The target is L-2-amino-thiazoline-4-carboxylic acid hydrolase from Myxococcota.

Target sequence: MSGPSLPLVDDAPLRAAMRASERAGALLALQLLRRRLGALGAARVLGAVAAASLRGEPFPGRPVDARDRLTRRQAAGPVLVWRALRPRLGDAEALALTRELVLAAGVRFLAPLLARLDPAEVRDVAALRPFAGRFFNAEGTLERLEGDPPGVLFTVHRCRFVELLDAADARPLAPLFCEVDAAFFRPAYTPIRLERPSTLAAGGPICDFRFRAPGPSAE

Starting minibinder: MSIAEILLRELYKFYKETGDKDFLKEFVNGAKEGFDDDDEKKAFYNIFKLLLDDDFKDYLLKQR

Predicted structure:
């Protein structure tokens, strides 16, 4: 699939969601680390993160476009936290704690965007376009997914999280950003269903986001 | 706003609520582990000192 990708939708809802997630992220990091490491352990890790952040983004080069800039902005904190945790806890537990942070902050990013998404919009390509375009890391296409009711397939052939984290020697973090989507699209939280058997982060050839919602079936 | 500024603001709120100076000491110890050169160390300490020396009044009140 090499057709034109959806344009980025860099709008006020996206920017507001990013700011909300960033503000919550530092508090979530403090709370999570304090619970898992104790107050003094949390303080030590956060000190290391603060020092590392003075060197700028933990990624090589400069942003090449808006998608890259936004992806760098969202991924920087998790990379810094993960790197600060590894010497203290080893790779497995550092990844586990970083996962908890990414999921908690990611839900705060996605929730306001999903609140604007009507289940009917996942049955129509044109209606879903603004929501899908806010996935700034993802270059892909939308097409109708046959069914009754129909859904939408968002096929992602390029993920900026995967490329960026690989370049920063932080590839183990890439699947965590994929898990944010899965964690939010649960039956208890939304009638919208996401099935995504393949991800680029896991080594697949694409990410195939299959969106469906129950509703007035073909009557 | 940079990650360091966000973290230092949350650190300040936590310290103001608790008075925990051992927490601040460990934060500084963690930061020392992260520096590669003396210029980064000086920059961090200057930001840190500004927050602590003026932490009760000037940062929040726009006075001084």
């Amino acid at each position: 699939m090499s057709g034109p990708s959806l344009p980025l939708v860099d709008d006020a809802p996206l920017r507001a969601a990013m700011r909300a997630s960033e503000r919550a992220g530092a508090l979530l990091a403090l709370q999570l680390l304090r619970r898992r490491l104790g107050a003094l352990g949390a303080a030590r890790v956060l000190g290391a993160v603060a020092a590392a952040s003075l060197r700028g983004e933990p990624f090589p080069g400069r942003p090449v476009d808006a998608r890259d800039r936004l992806t760098r902005r969202q991924a920087a904190g998790p990379v810094l936290v993960w790197r600060a945790l590894r010497p203290r806890l080893g790779d497995a537990e550092a990844l586990a704690l970083t996962r908890e942070l990414v999921l908690a902050a990611g839900v705060r990013f996605l929730a306001p965007l999903l609140a604007r998404l009507d289940p009917a919009e996942v049955r129509d390509v044109a209606a879903l376009r603004p929501f899908a375009g806010r996935f700034f890391n993802a270059e892909g296409t939308l097409e109708r997914l046959e069914g009754d009711p129909p859904g939408v397939l968002f096929t992602v052939h390029r993920c900026r999280f995967v490329e960026l984290l690989d370049a920063a020697d932080a590839r183990p973090l890439a699947p965590l950003f994929c898990e944010v989507d899965a964690a939010f699209f649960r039956p208890a939280y939304t009638p919208i269903r996401l099935e995504r058997p393949s991800t680029l982060a896991a080594g697949g050839p694409i990410c195939d986001f299959r969106f469906r919602a129950p509703g007035p079936s073909a009557e | 706003m940079s990650i360091a500024e966000i973290l230092l603001r949350e650190l300040y709120k936590f310290y103001k609520e608790t008075g925990d100076k051992d927490f601040l000491k460990e934060f500084v110890n963690g930061a020392k582990e992260g520096f590669d050169d003396d210029d980064e160390k000086k920059a961090f300490y200057n930001i840190f000192k500004l927050l602590l020396d003026d932490d009760f009044k000037d940062y929040l009140l726009k006075q001084r």

All structures and effects on binding described here are computed predictions, not measurements.

## Step 1: L7Q

L7Q likely makes a poorer binder than the starting design. L7, in the binder's first helix, rests against target A26, V49 and A50, whereas the glutamine variant cannot be placed reliably. This nonpolar patch probably offers an amide no hydrogen-bonding partner, and leucine stays.

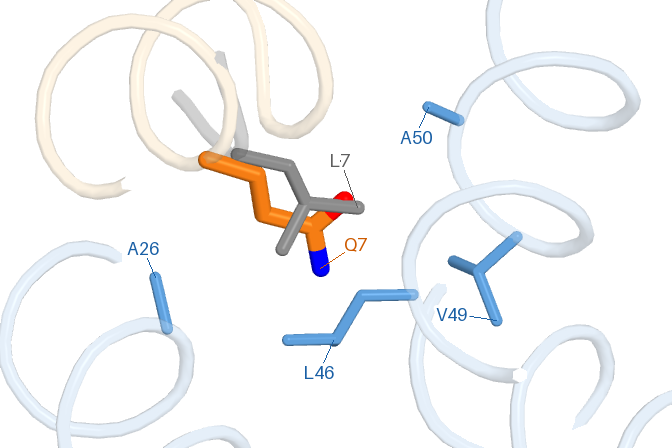
L7Q near target A26, V49 and A50, with the old side chain gray, the new one orange and target residues blue. Throughout, dashed lines are the polar contacts of just the one model drawn; the text follows the consensus of the predictions, so the two can differ.

## Step 2: A31R and F44I

With A31R and F44I, predicted recognition of the target is much poorer. In the incumbent, the best design so far, A31 of helix 2 meets target G47, and F44 of helix 3 covers target A50 and L54. The variant's placement is uncertain. Crowding by arginine or loss of the aromatic ring could be responsible, and neither substitution is kept.

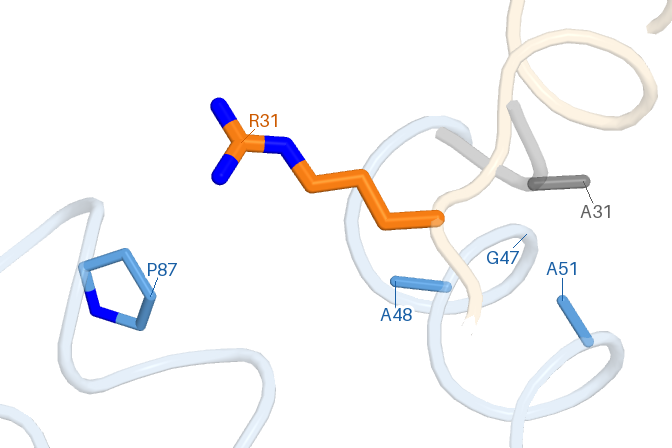
A31R, overlaid on the earlier design's pose, near target G47, A48 and A51.

## Step 3: F14L

F14L is predicted to bind about as well as the incumbent. F14, in helix 1, touches target L30 and R34. Leucine reaches only R34, and binder F23 also loses L30. A smaller hydrophobic residue seems sufficient, but brings no advantage, so F14 remains.

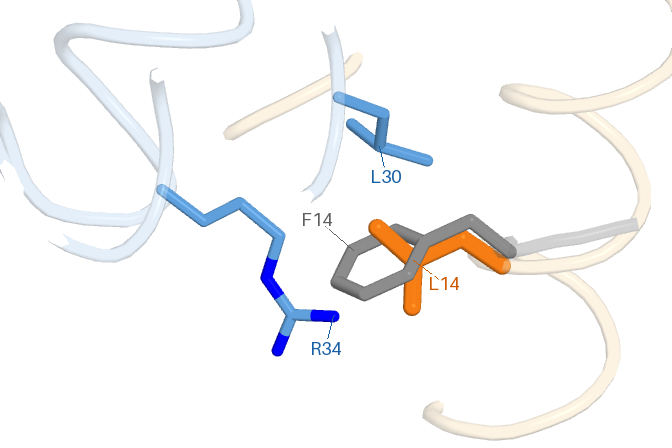
F14L beside target L30 and R34.

## Step 4: A31M

A31M seems inconsequential for modelled binding. Methionine extends the contact with target G47 to A50 and A51, while binder N29 gains target R44 and binder F35 and I47 gain target L54. The position accommodates a longer, flexible side chain, yet the added contacts bring no clear benefit. Alanine is retained.

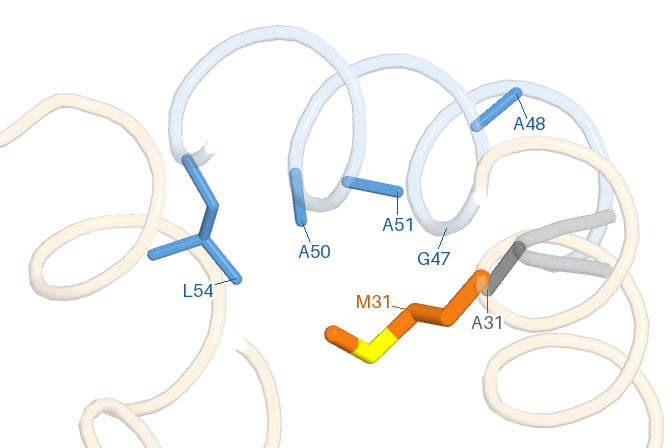
A31M near target G47, A50 and A51.

## Step 5: E26F and E33V

According to the model, E26F with E33V decreases binding. Both helix 2 glutamates form salt bridges with target R44, and E26 also touches target L40. The variant has no dependable pose. Removing both of the arginine's charge partners is a plausible cause, and the pair is dropped.

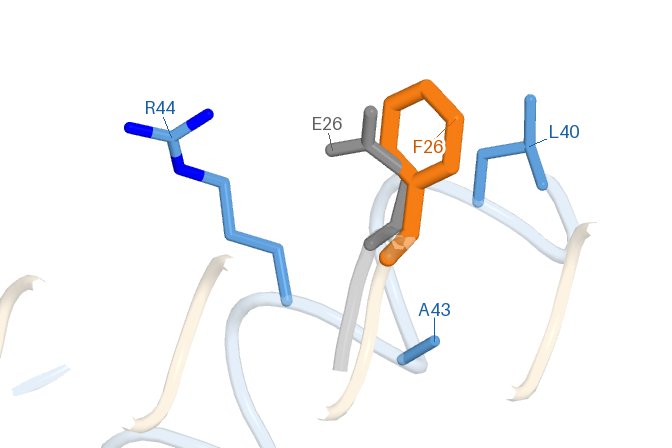
E26F near target L40, A43 and R44.

## Step 6: G34N

G34N likely makes a better binder than the incumbent. At the end of helix 2, G34 makes a backbone hydrogen bond to target R55. Asparagine preserves it and adds contact with target A48, apparently filling space that glycine leaves empty. G34N is carried forward.

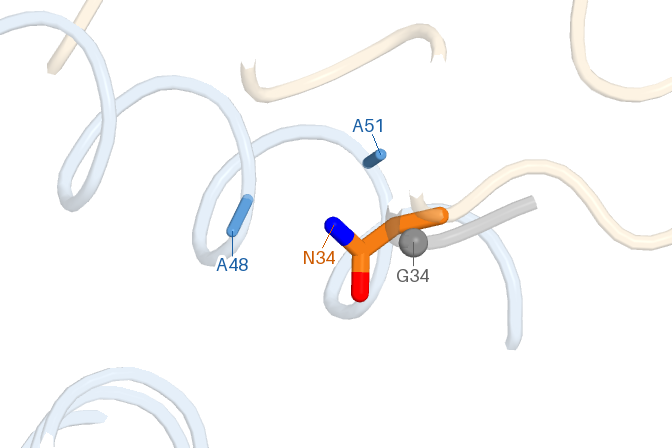
G34N beside target A48 and A51.

## Step 7: E40Q

In the E40Q variant, predicted recognition is much better. E40, in helix 3, forms a salt bridge with target R55. Glutamine gives that up but still lies against R55, adds target L54 and hydrogen-bonds to the backbone of target A51. Elsewhere, binder E10 gains target L27 and binder F27 loses target A43.

Unlike a carboxylate, the amide can donate a hydrogen bond to a backbone carbonyl, which may explain the gain. E40Q joins the incumbent.

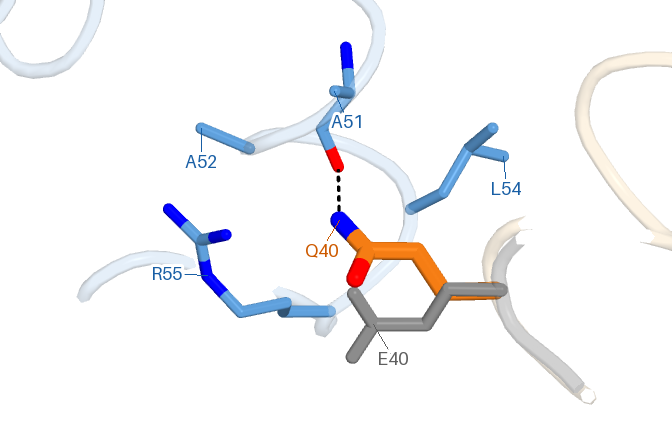
E40Q among target A51, L54 and R55.

## Step 8: E26Q

As a variant of the incumbent, E26Q is expected to be a weaker binder. Contact with target L40 persists, but the salt bridge to target R44 becomes a hydrogen bond. Unlike at position 40, the amide finds no new partner, which may leave the lost charge uncompensated. E26 is kept.

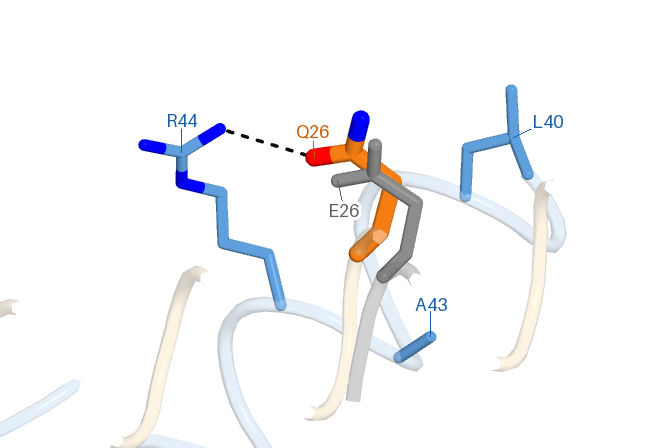
E26Q near target L40 and R44.

## Step 9: E26L and N34W

Together, E26L and N34W appear strongly unfavorable to predicted binding. Binder position 26 loses target L40 and R44, position 34 loses target A48 and R55, and neither new residue finds a lasting contact. The binder shifts, and its A43 leaves target L54. Tryptophan may be too bulky, but its effect cannot be separated from leucine's. Both are discarded.

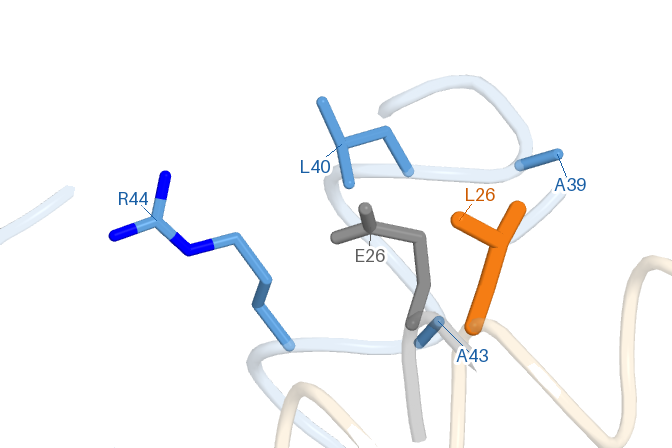
E26L near target A39, L40 and R44.

## Step 10: F23Y and N29Q

In the model, F23Y with N29Q decreases binding. F23, in helix 2, nestles among target L30, A39 and A43. Tyrosine keeps A39 and picks up L40 but loses the other two. Q29 meets target R44, which N29 only grazes, while binder E10 loses target A26 and L27. The hydroxyl may suit this nonpolar site poorly, though it is not tested alone. The incumbent stands.

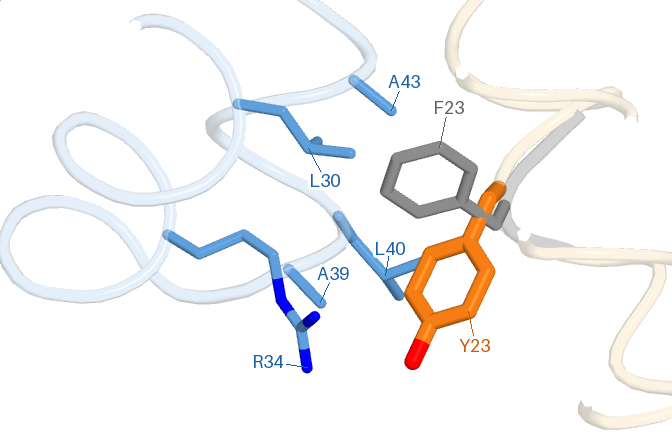
F23Y among target L30, A39, L40 and A43.

## Step 11: N29K and F44Y

N29K with F44Y likely makes a much poorer binder. K29 comes against target R44, and Y44 keeps the phenylalanine's contact with target L54. Binder F27 regains target A43, while binder E10 and A43 lose target L27 and L54, respectively. Lysine beside arginine or a hydroxyl beside leucine could be costly, but these modest contact changes do not explain so large a drop. Neither is adopted.

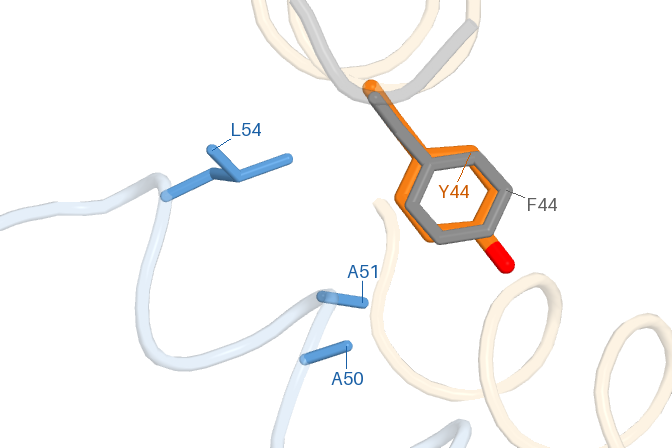
F44Y near target A50 and L54.

## Step 12: E26M and F27W

With E26M and F27W, predicted recognition is better. Methionine gives up the salt bridge to target R44 and lies along target A39 and L40. Tryptophan keeps the phenylalanine's contacts with target L46, G47 and A50 and adds a hydrogen bond to the L46 backbone. Binder F23 gains target A42, while binder L7 and E10 lose target V49 and L27, respectively.

The indole's hydrogen bond and the new nonpolar contacts may outweigh the lost charge pair, though neither substitution can be credited alone. Both enter the incumbent.

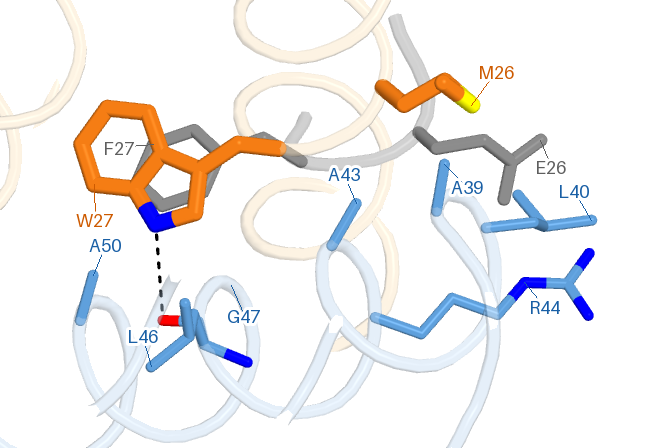
F27W and E26M near target A39, L40, L46, G47 and A50.

## Step 13: A31G and N34H

The variant combining A31G and N34H is predicted to be a far weaker binder. In the incumbent, A31 and N34 meet target G47 and A48, but the variant has no trustworthy placement. Glycine could loosen helix 2, or histidine could fit poorly against the target helix. A31 and N34 stay.

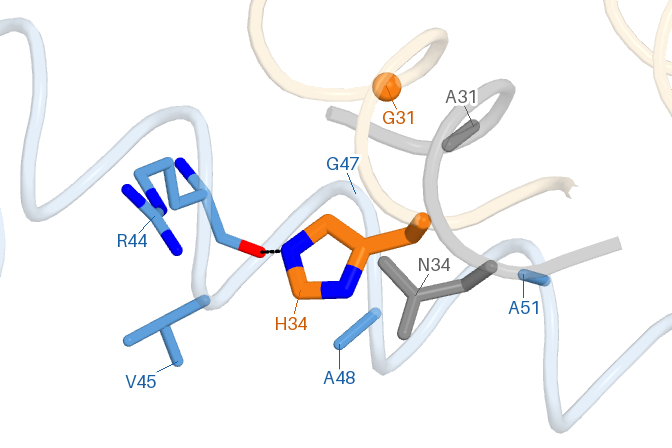
N34H and A31G near target G47, A48 and A51.

## Step 14: I6L

I6L seems to matter little for modelled binding. In helix 1, leucine keeps the isoleucine's contact with target E22 and adds R23. Binder E10 regains target L27, but binder A4 loses its backbone hydrogen bond to target S53, and F14 loses target L30. These changes may cancel, and I6 is retained.

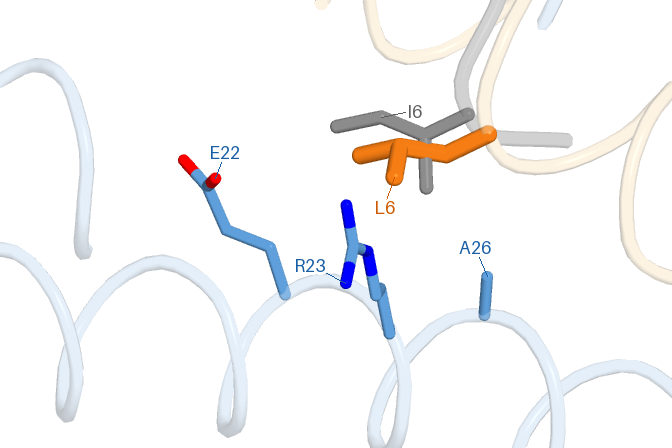
I6L beside target E22 and R23.

## Step 15: E10T

According to the model, E10T leaves binding essentially unaffected. E10, in helix 1, touches target A26. Threonine reaches both A26 and L27, and binder L7 recovers target V49. The negative charge appears dispensable here, but without a clear gain the incumbent is unchanged.

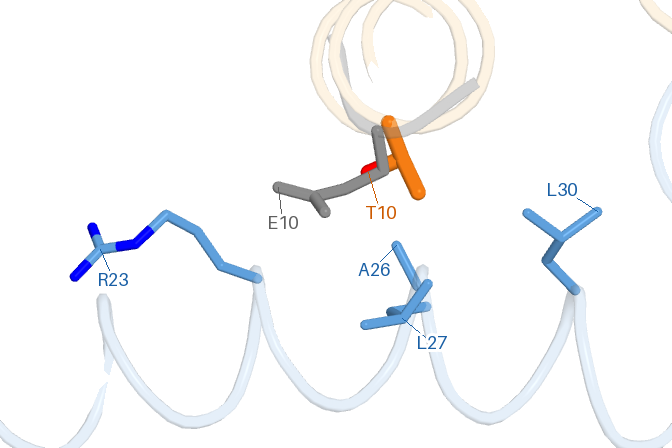
E10T near target A26 and L27.

## Step 16: F14R

F14R likely makes a poorer binder than the incumbent. Arginine preserves contact with target L30 but brings a positive charge close to target R34, which phenylalanine lies against. Repulsion is a reasonable explanation, consistent with the tolerance of neutral leucine in step 3. F14 stays.

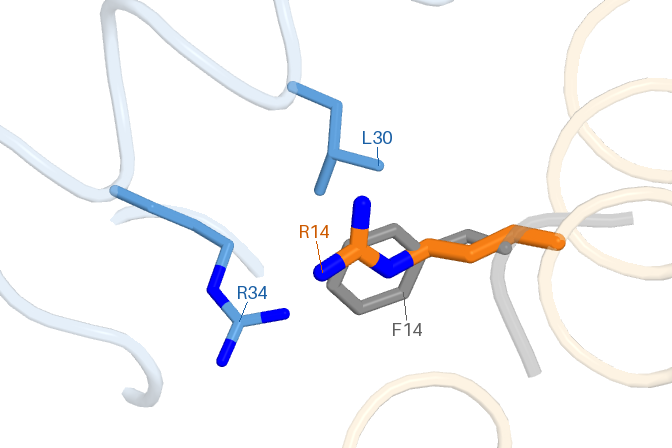
F14R beside target L30 and R34.

## The final design

The best design comes from step 12 and carries E26M, F27W, G34N and E40Q. It is predicted to bind far better than the start, with a confidently modelled interface.

Final sequence: MSIAEILLRELYKFYKETGDKDFLKMWVNGAKENFDDDDQKKAFYNIFKLLLDDDFKDYLLKQR

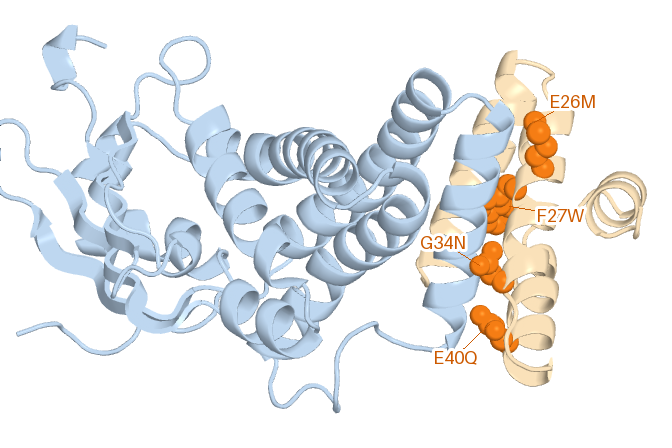
The final complex, with the target pale blue, the binder pale orange and side chains that differ from the start as orange spheres.

## What the target wants

The predictions favor a hydrophobic face against the target's alanine- and leucine-rich helices. Binder L7 covers target A26 and A50, F23 sits among L30, A39, A42 and A43, W27 spans L46, G47 and A50, and F44 meets L54. Position 14 accepts phenylalanine or leucine, position 31 accepts alanine or methionine, and positions 6 and 10 tolerate the alternatives tried.

Both side chains that gain a hydrogen bond to the target backbone appear in improved designs: Q40 at target A51, and W27, introduced alongside M26, at target L46. Asparagine is favored at position 34, against target A48. Binder D20, E33 and D36 pair with target R34, R44 and R55, respectively, although steps 7 and 12 suggest that a salt bridge can be traded for other contacts.

The predictions argue against glutamine at position 7, a positive charge at 14, and neutralizing position 26 without a compensating interaction. Tyrosine at 23 or 44, isoleucine at 44, lysine or glutamine at 29, arginine or glycine at 31, aromatic residues at 34, phenylalanine or leucine at 26 and valine at 33 also warrant caution, though each fares poorly only as part of a pair.